# Tuning an antibody Fv against a Trm112 family protein

The surface this antibody covers runs from the N-terminal helix of a Trm112 family protein from Nitrosarchaeum sp., across loops rich in hydrophobic side chains, to a later helical stretch. Charged residues, mostly glutamates, are scattered along it. Every structure and outcome here comes from computer prediction, and none has been tested in the lab.

Target sequence: MNKTLIDILACPIDKNHPLELYEIKEKNNVVSEGVLFCPKCSRFYPIIEEIPIMLPDELRNKEQEIEFLTNNKRNLPEKIITMANPWHL

Starting Fv: VH: EVQLVESGGGLVQPGGSLRLSCAASGFTYSYLDFHWVRQAPGKGLEWVASIYISYDETSYADSVKGRFTISADTSKNTAYLQMNSLRAEDTAVYYCARPDLNGNYLDKAFTFFHYWGQGTLVTVSS VL: DIQMTQSPSSLSASVGDRVTITCRASQSIGRALAWYQQKPGKAPKLLIYSAKTLQSGVPSRFSGSRSGTDFTLTISSLQPEDFATYYCQQGLLFVPITFGQGTKVEIK

Predicted starting complex, target first:
Amino acid sequence: MNKTLIDILACPIDKNHPLELYEIKEKNNVVSEGVLFCPKCSRFYPIIEEIPIMLPDELRNKEQEIEFLTNNKRNLPEKIITMANPWHL
Amino acid sequence: EVQLVESGGGLVQPGGSLRLSCAASGFTYSYLDFHWVRQAPGKGLEWVASIYISYDETSYADSVKGRFTISADTSKNTAYLQMNSLRAEDTAVYYCARPDLNGNYLDKAFTFFHYWGQGTLVTVSS
Amino acid sequence: DIQMTQSPSSLSASVGDRVTITCRASQSIGRALAWYQQKPGKAPKLLIYSAKTLQSGVPSRFSGSRSGTDFTLTISSLQPEDFATYYCQQGLLFVPITFGQGTKVEIK
């Protein structure tokens, strides 16, 4: 994800803008792994393989996203790891 | 069987209005989005508008913002494109398009057009 | 907006030739790229999605590749039915959708 996309993207559920960006891996201003977080509804949206996964809850994969949080718990704040919607650790 | 059928194209004068419809059938999932893509005679493909029904979200190309409005009637599984203040440059074949939801998690984070209608011609001429 | 620069704008080739079409994104789109084939008077047809995934029913002579923001469509052995115009498309969700300008593949 190019960081400039933050100026465009809003929470797909409540349309809140801007989203908070938490970077885990970056190369040349491209976030390859991270989280977009909505402070209004507390939803998190993974960034995986440079792609923000901006899905409604019914299309998300709980098992894969729990694994993502587990693998990155040291790099993300508690409000995401233990408190985020639609699920957390 | 999945089908998309566009209708409502025709000849209209500059400054006029036209409403396109896209009737969808054979889709089995509740996540519904519709996209309009146009192609001027002898030109390439240009995205026009999208409606993401599950998100209550619409998006427009800069070339049509403020003039075109996308909407949908989920009870009829039909999308509409209301086109106002039409210009000669809006002359095109208008396609309705939709993605397919497959099992791959990352692929669902994309908008690709697995399904296309036949197109409906809009001609804006004096 | 994310610009998609497609090249060449046209090419002439013979049946059996290897054809390569390139698309370059103005910024990172990951693998959010599709390829379409369009014949005159017809709607576009999806060939490849997610940069490399072949759509069901598409012949295996079509393939896609990615290197950073550079994407390639390859036709390994051109057939008579492959004379068409080809488009790339970036498809990041909720980002304005953009197409390449198109590549017309003509019979030599």

Binder residues are marked HC (heavy chain) or LC (light chain), and unmarked residues belong to the target. Numbering is sequential along each chain and follows no antibody scheme. Each mutant is built on and compared with the reference, meaning the best design so far.

## 1. A pair in CDR-L1

Should LC p.Gln27Leu/p.Gly30Asn be made, recognition of the target is predicted to deteriorate. LC Gln27 rests against Asn2, while leucine finds no lasting partner. LC Gly30 only grazes Glu49, Glu50 and Ile51, and asparagine settles against Ile51. Across the interface, HC Ser54 gains Pro56, but the heavy chain loses contacts with Lys15, Ile53 and Leu55, which may outweigh the gains.

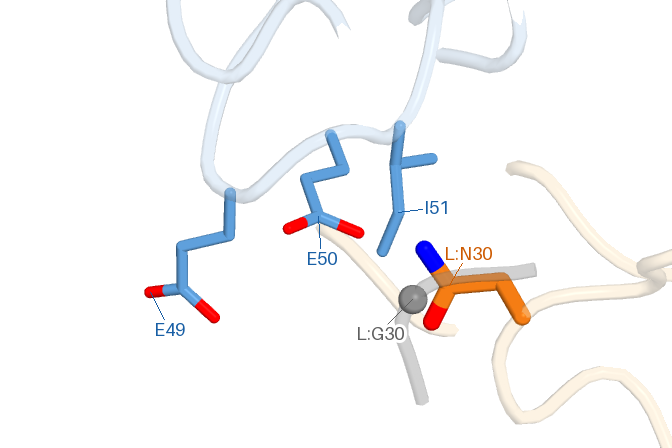
LC p.Gly30Asn beside Glu49, Glu50 and Ile51, with the old side chain gray, the new one orange and target residues blue. Each close-up shows one of several predicted models, with close polar atoms joined by dashes; the description keeps to bonds found in a majority of the models.

## 2. CDR-H3 and CDR-L1

Put simply, HC p.Tyr105Lys/LC p.Ser28Thr is expected to make this binder stick far less tightly. In the reference, HC Tyr105 lies against Ile53, Leu55, Arg60, Asn61, Gln64 and Glu65, and hydrogen-bonds to Glu65. LC Ser28 touches Val30 and hydrogen-bonds to Glu50. The mutant cannot be placed reliably on the target. Losing the broad ring is a plausible cause, though threonine may contribute.

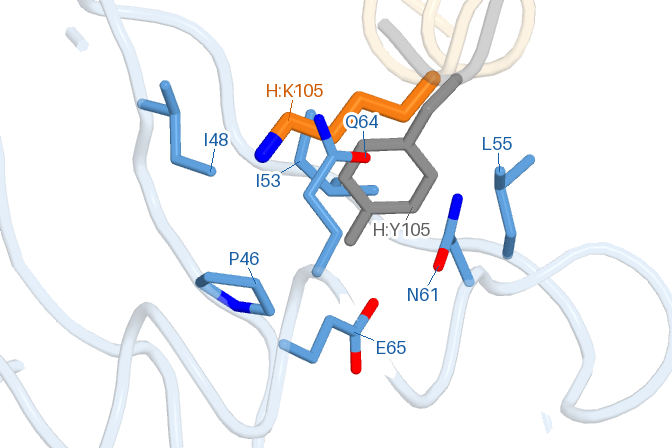
HC p.Tyr105Lys with Ile53, Leu55, Asn61, Gln64 and Glu65.

## 3. LC position 31

LC p.Arg31Tyr leaves the antibody a weaker binder in the prediction. The CDR-L1 arginine forms a salt bridge with Glu49. Tyrosine still reaches that glutamate but brings no positive charge, suggesting that the charge pairing matters more than simple contact.

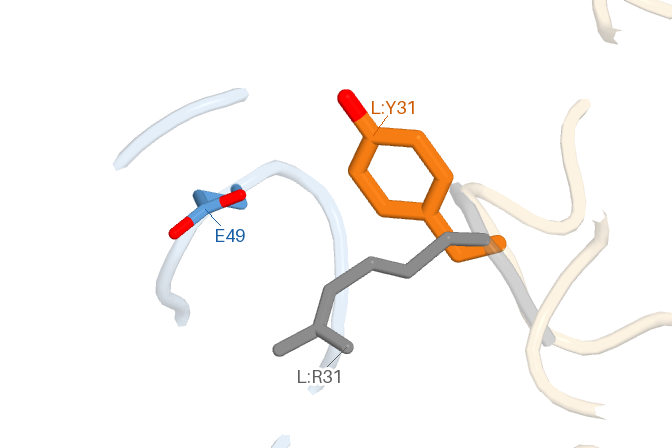
LC p.Arg31Tyr next to Glu49.

## 4. CDR-H2 and CDR-H3

Introduced into the reference, HC p.Ser54Gly/p.Tyr105Asp produces a large predicted loss in binding. HC Ser54, in CDR-H2, only brushes Glu58, whereas HC Tyr105 is extensively engaged. No trustworthy bound arrangement emerges. Aspartate would put a short, negative side chain near Glu65 and the hydrophobic Ile53 and Leu55, making it the likelier culprit, although glycine could also loosen its loop.

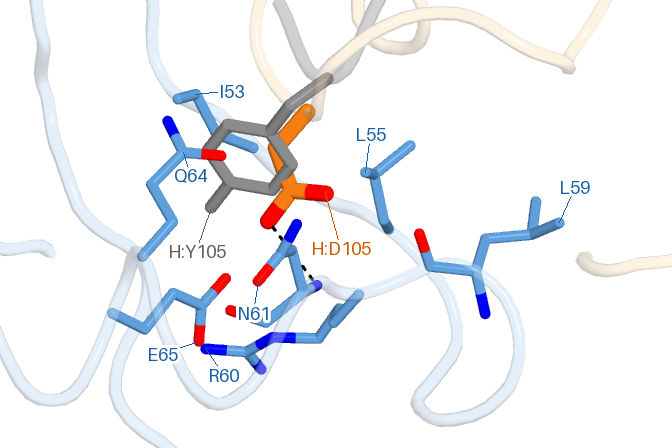
HC p.Tyr105Asp among Ile53, Leu55, Arg60, Gln64 and Glu65.

## 5. HC position 55

Should HC p.Tyr55Glu be made, recognition is expected to deteriorate. This CDR-H2 tyrosine nestles against Pro12, Leu55 and Pro56, with hydrogen bonds involving its own backbone and Lys15, and the backbone of Met54. Glutamate keeps the prolines but gives up Leu55 and the hydrogen bonds. A carboxylate seems a poor match for this largely nonpolar patch.

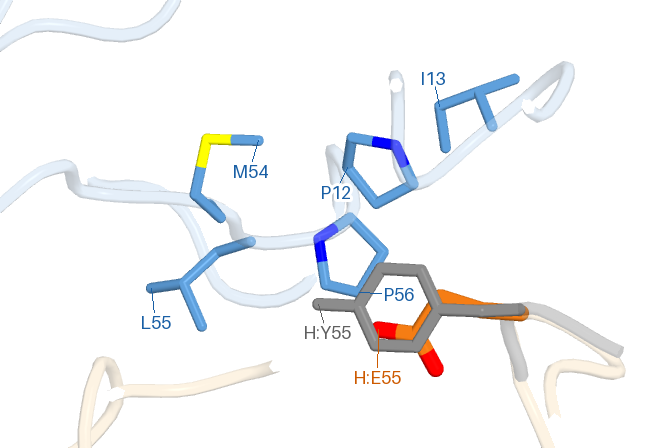
HC p.Tyr55Glu with Pro12, Met54, Leu55 and Pro56.

## 6. HC position 106

Put simply, HC p.Leu106Ile makes the modelled binder stick more tightly. The CDR-H3 leucine touches Ile48, Glu49 and Ile53, while isoleucine holds only Ile53, so the contacts do not explain the gain. Branching closer to the backbone might steady the loop. This mutant becomes the reference.

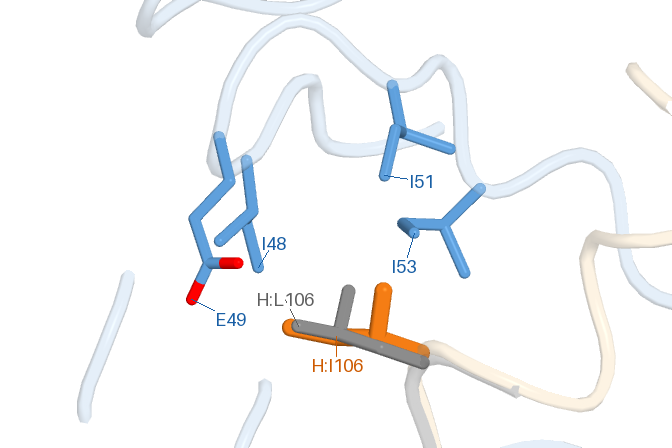
HC p.Leu106Ile near Ile48, Glu49, Ile51 and Ile53.

## 7. CDR-H1, CDR-L1 and CDR-L3

HC p.Ser30Trp/LC p.Gly30Ser/p.Leu93Ile/p.Val95Tyr leaves the antibody a much weaker binder, by prediction. Some contacts are new: HC Trp30 skims Glu58, LC Ser30 meets Ile51 and hydrogen-bonds to the Glu49 backbone, LC Ile93 reaches Pro52, and LC Phe94 gains Leu9.

However, LC Tyr95 keeps Leu5 without the valine's contact with Ile8. The light chain also loses Asn2, Val30 and the salt bridge from framework LC Arg66 to Glu50. That disturbed edge may explain the result, but no single substitution can be blamed.

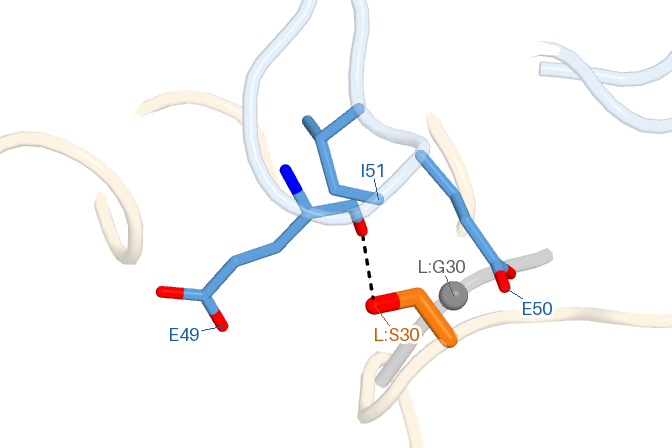
LC p.Gly30Ser beside Glu49, Glu50 and Ile51.

## 8. CDR-H1 and CDR-L1

Introduced into the reference, HC p.Tyr31Trp/LC p.Ser28Trp produces a steep loss in computed binding. HC position 31 touches Leu59 with either ring. LC Trp28 spreads over Met1, Asn2, Leu5, Val30, Glu50 and Ile51, but forfeits the serine's hydrogen bond to Glu50. Although the heavy chain gains contacts, LC Gln27 loses Asn2 and LC Phe94 loses Met54. The extra bulk may displace better-fitting neighbors.

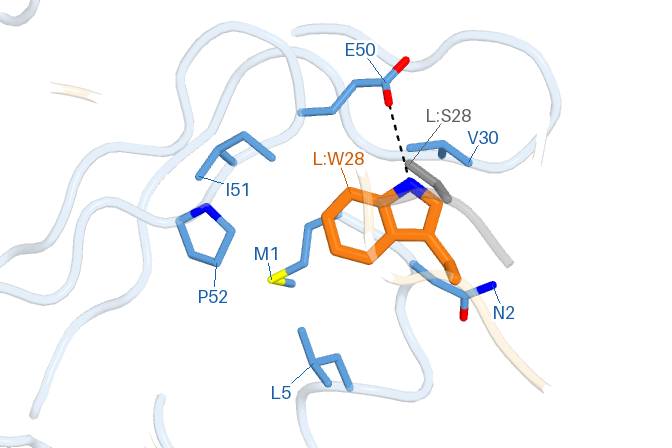
LC p.Ser28Trp with Met1, Asn2, Leu5, Val30, Glu50 and Ile51.

## 9. HC position 105

Should HC p.Tyr105Ser be made, predicted recognition deteriorates sharply. Serine hydrogen-bonds to Gln64, but the tyrosine's packing from Ile53 to Glu65 disappears, along with its hydrogen bond to Glu65. A new contact between HC Glu57 and Lys15 does not compensate. Because this substitution stands alone, it ties the loss directly to replacing the tyrosine: a hydroxyl without the ring appears insufficient.

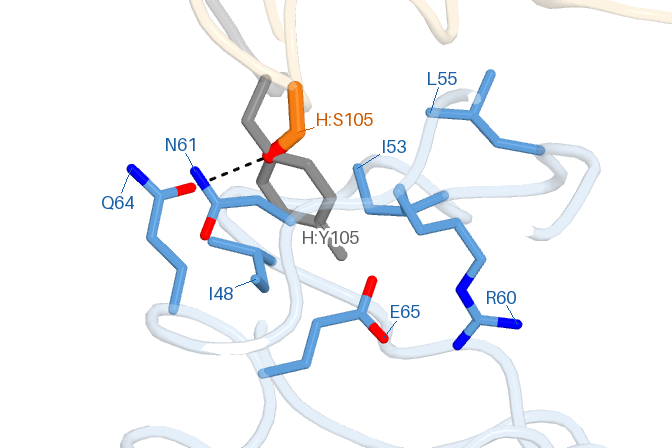
HC p.Tyr105Ser with Ile53, Leu55, Gln64 and Glu65.

## 10. CDR-H3 and CDR-L3

Put simply, HC p.Tyr105His/LC p.Leu93Phe is predicted to make this binder stick much less tightly. LC Leu93 only lightly touches Leu9, Met54 and Leu55, and the mutant has no dependable docked structure to inspect. Histidine is aromatic but shorter and more polar than tyrosine, so it may fail to span Ile53 to Glu65. The phenylalanine could share responsibility.

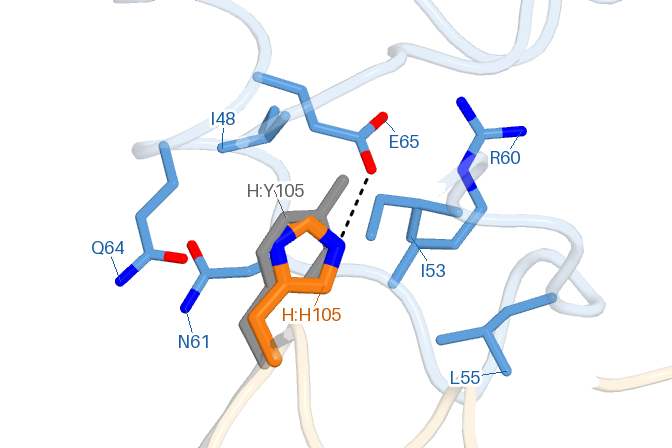
HC p.Tyr105His among Ile53, Leu55, Asn61, Gln64 and Glu65.

## 11. CDR-H2 and CDR-L3

HC p.Asp56Trp/LC p.Phe94Ile/p.Val95Met/p.Pro96Leu leaves the antibody a weaker predicted binder. LC Phe94 lies on Pro12 and Met54, and isoleucine holds neither. LC Met95 keeps Ile8 but drops Leu5. The faint contacts of HC Asp56 with Lys15 and LC Pro96 with Ile8 vanish, and HC Tyr105 loses Leu55. Thinner hydrophobic packing under CDR-L3 is a reasonable explanation, though the substitutions cannot be separated.

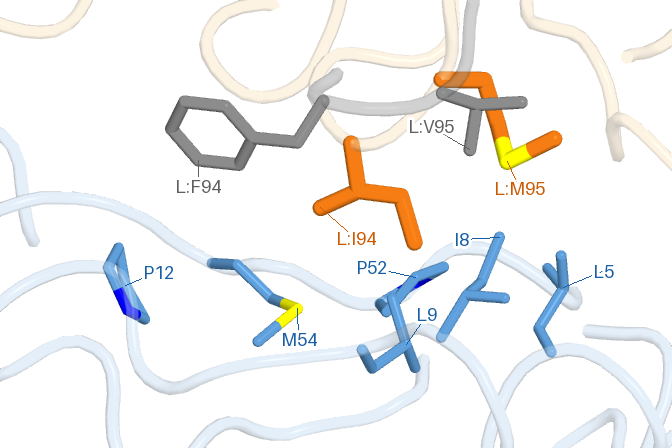
LC p.Phe94Ile/p.Val95Met facing Leu5, Ile8, Pro12 and Met54.

## 12. HC position 54

Introduced into the reference, HC p.Ser54Tyr produces essentially no net change in predicted binding. Where serine just brushes Glu58, tyrosine lies against Pro56 and Glu58, and HC Leu101 picks up Leu59. This spot seems to accept a ring without rewarding it. The reference stays as it is.

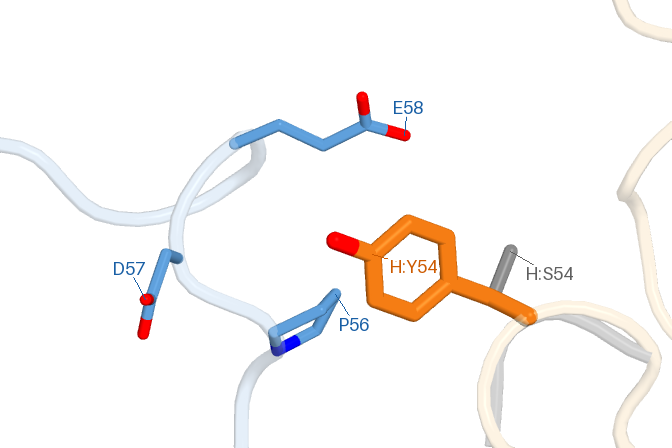
HC p.Ser54Tyr near Pro56, Asp57 and Glu58.

## 13. HC position 30

Should HC p.Ser30Asn be made, recognition is expected to continue much as before. Neither side chain makes a lasting contact from this CDR-H1 position, so exchanging small polar residues plausibly matters little. The substitution is not kept.

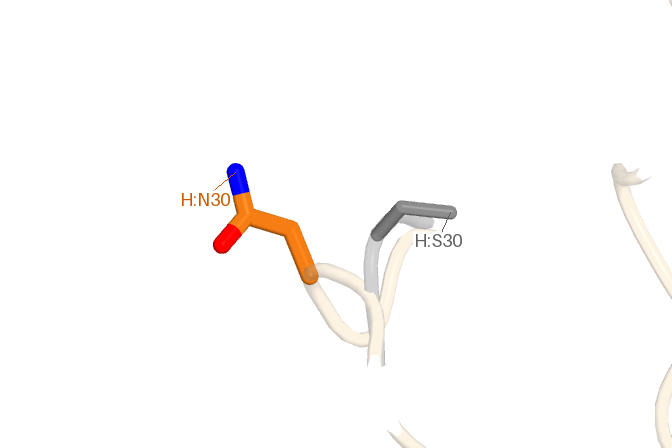
HC p.Ser30Asn, with no target residue close enough to draw.

## 14. CDR-H3 and CDR-L3

Put simply, HC p.Gly103Lys/LC p.Leu92Ile should, by prediction, make this binder stick more tightly. LC Leu92 only skims Leu5, Ile51 and Pro52, whereas isoleucine sits firmly against Ile51. HC position 103 has no stable contact before or after.

Nearby, HC Ile106 gains Glu49 and HC Lys108 hydrogen-bonds to the Leu59 backbone, while HC Tyr105 releases Arg60. Snugger packing, a reshaped CDR-H3 or both could be responsible. Both substitutions enter the reference.

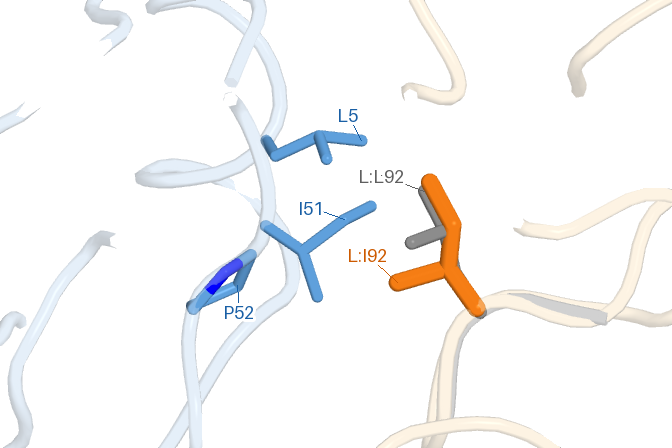
LC p.Leu92Ile with Leu5, Ile51 and Pro52.

## 15. CDR-H2, CDR-H3, CDR-L1 and CDR-L3

HC p.Tyr55His/p.Ile106Thr/LC p.Arg31Glu/p.Val95Ile leaves the antibody a far weaker binder in the model. No convincing complex forms, so only the old contacts offer clues. Histidine replaces the tyrosine on Pro12, Leu55 and Pro56, threonine brings polarity toward Ile48 and Ile53, and glutamate reverses the charge paired with Glu49. Isoleucine adds bulk near Leu5 and Ile8. Any of these might contribute.

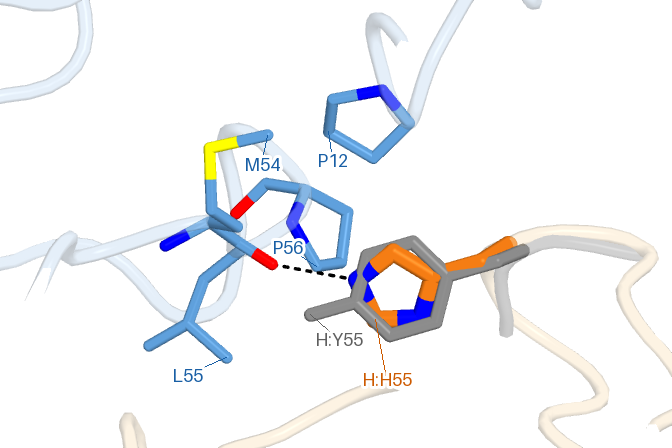
HC p.Tyr55His beside Pro12, Met54, Leu55 and Pro56.

## 16. HC position 106 and LC position 92

Introduced into the reference, HC p.Ile106Leu/LC p.Ile92Leu produces a loss in predicted binding. This restores both original leucines while retaining HC Lys103. HC Leu106 keeps Ile53 but loses Ile48 and Glu49, and LC Leu92 merely grazes Leu5 and Ile51. Together with mutant 6, this suggests that side-chain shape matters here, though it does not isolate LC position 92.

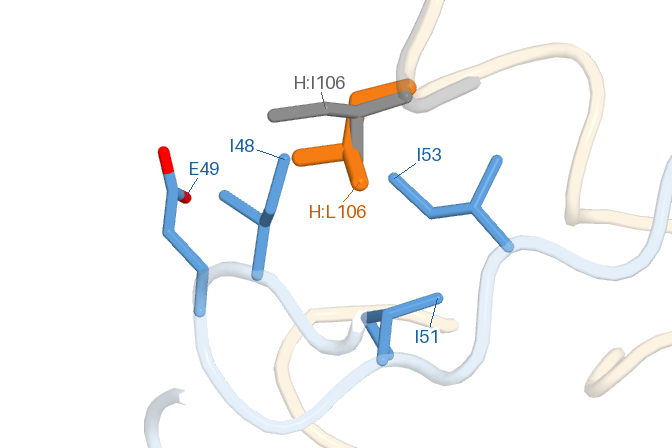
HC p.Ile106Leu near Ile48, Glu49, Ile51 and Ile53.

## 17. CDR-H2 and CDR-H3

Should HC p.Ser54Tyr/p.Glu57Ser/p.Asn102Ser/p.Phe110Leu be made, recognition is predicted to improve. HC Tyr54 only brushes Glu58, HC Ser57 gives up the glutamate's salt bridge with Lys15, and HC position 102 remains out of contact. HC Leu110 touches Ile51, as phenylalanine does.

HC Ile106 now reaches Ile51 too, and LC Ile92 shifts from Ile51 to Pro52. This repacking may help, but the contacts give no clear explanation, and HC p.Ser54Tyr alone is neutral in mutant 12. All four substitutions are carried forward.

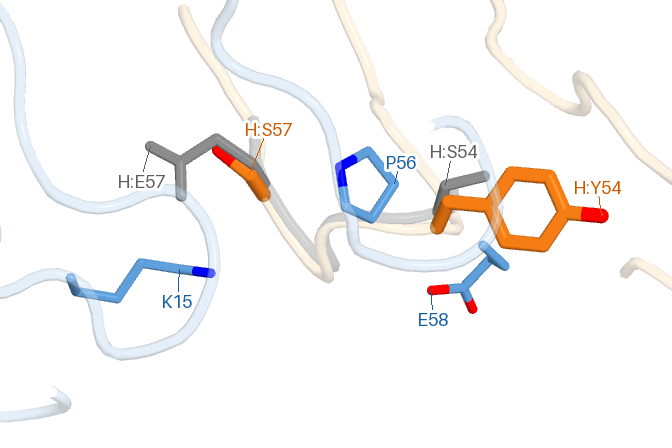
HC p.Ser54Tyr/p.Glu57Ser with Lys15, Pro56 and Glu58.

## 18. CDR-H1, CDR-H3, CDR-L1 and CDR-L3

Put simply, HC p.Tyr31Ile/p.Ala109Ser/LC p.Arg31Glu/p.Phe94Trp is expected to make this binder stick far less tightly. HC Ile31 loses the tyrosine's slight touch on Leu59, while HC Ser109 stays against Ile53. LC Trp94 retains Pro12 and Met54 and adds a hydrogen bond to the Met54 backbone. LC Glu31, however, replaces the salt bridge to Glu49 with two negative charges close together. Repulsion is the leading suspect, though it is not tested alone.

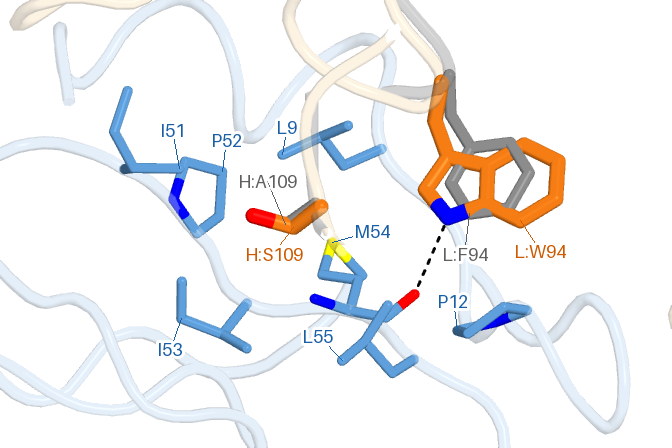
HC p.Ala109Ser/LC p.Phe94Trp with Pro12, Ile53 and Met54.

## The resulting design

Mutant 17 is the best design overall, with a confidently modelled interface and far better predicted binding than the start. It carries HC p.Ser54Tyr/p.Glu57Ser/p.Asn102Ser/p.Gly103Lys/p.Leu106Ile/p.Phe110Leu/LC p.Leu92Ile.

Final Fv: VH: EVQLVESGGGLVQPGGSLRLSCAASGFTYSYLDFHWVRQAPGKGLEWVASIYIYYDSTSYADSVKGRFTISADTSKNTAYLQMNSLRAEDTAVYYCARPDLSKNYIDKALTFFHYWGQGTLVTVSS VL: DIQMTQSPSSLSASVGDRVTITCRASQSIGRALAWYQQKPGKAPKLLIYSAKTLQSGVPSRFSGSRSGTDFTLTISSLQPEDFATYYCQQGILFVPITFGQGTKVEIK

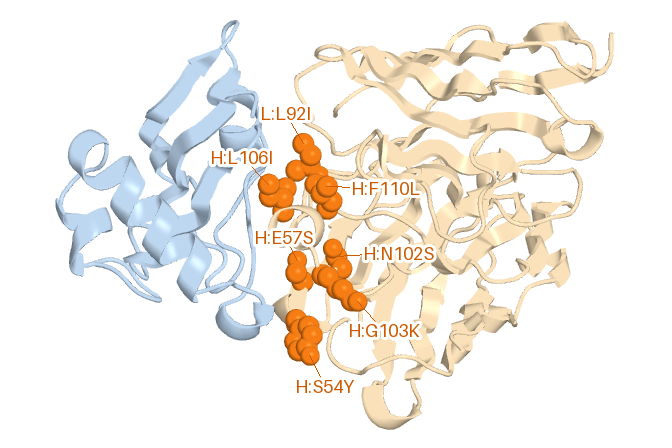
The whole final complex, with the target pale blue, the binder pale orange and side chains that differ from the start as orange spheres.

## What this target wants from a binder

The predictions favor two tyrosines as anchors: HC Tyr105, reaching from Ile53 and Leu55 to a hydrogen bond with Glu65, and HC Tyr55, covering Pro12, Leu55 and Pro56. Every mutant that replaces either fares worse.

Around Ile48, Ile51, Pro52 and Ile53, they favor aliphatic packing. Isoleucine at HC position 106 has the most direct support, while LC Ile92 and HC Leu110 succeed in combinations. LC Phe94 and LC Val95 extend the hydrophobic cover to Pro12, Met54 and Leu5.

At the acidic edge, the favored designs keep LC Arg31 opposite Glu49, with LC Arg66 and the small, hydrogen-bonding LC Ser28 opposite Glu50. The predictions argue against smaller or charged replacements for the tyrosines, against removing or reversing the charge facing Glu49, and against adding bulk simply to touch more of the target.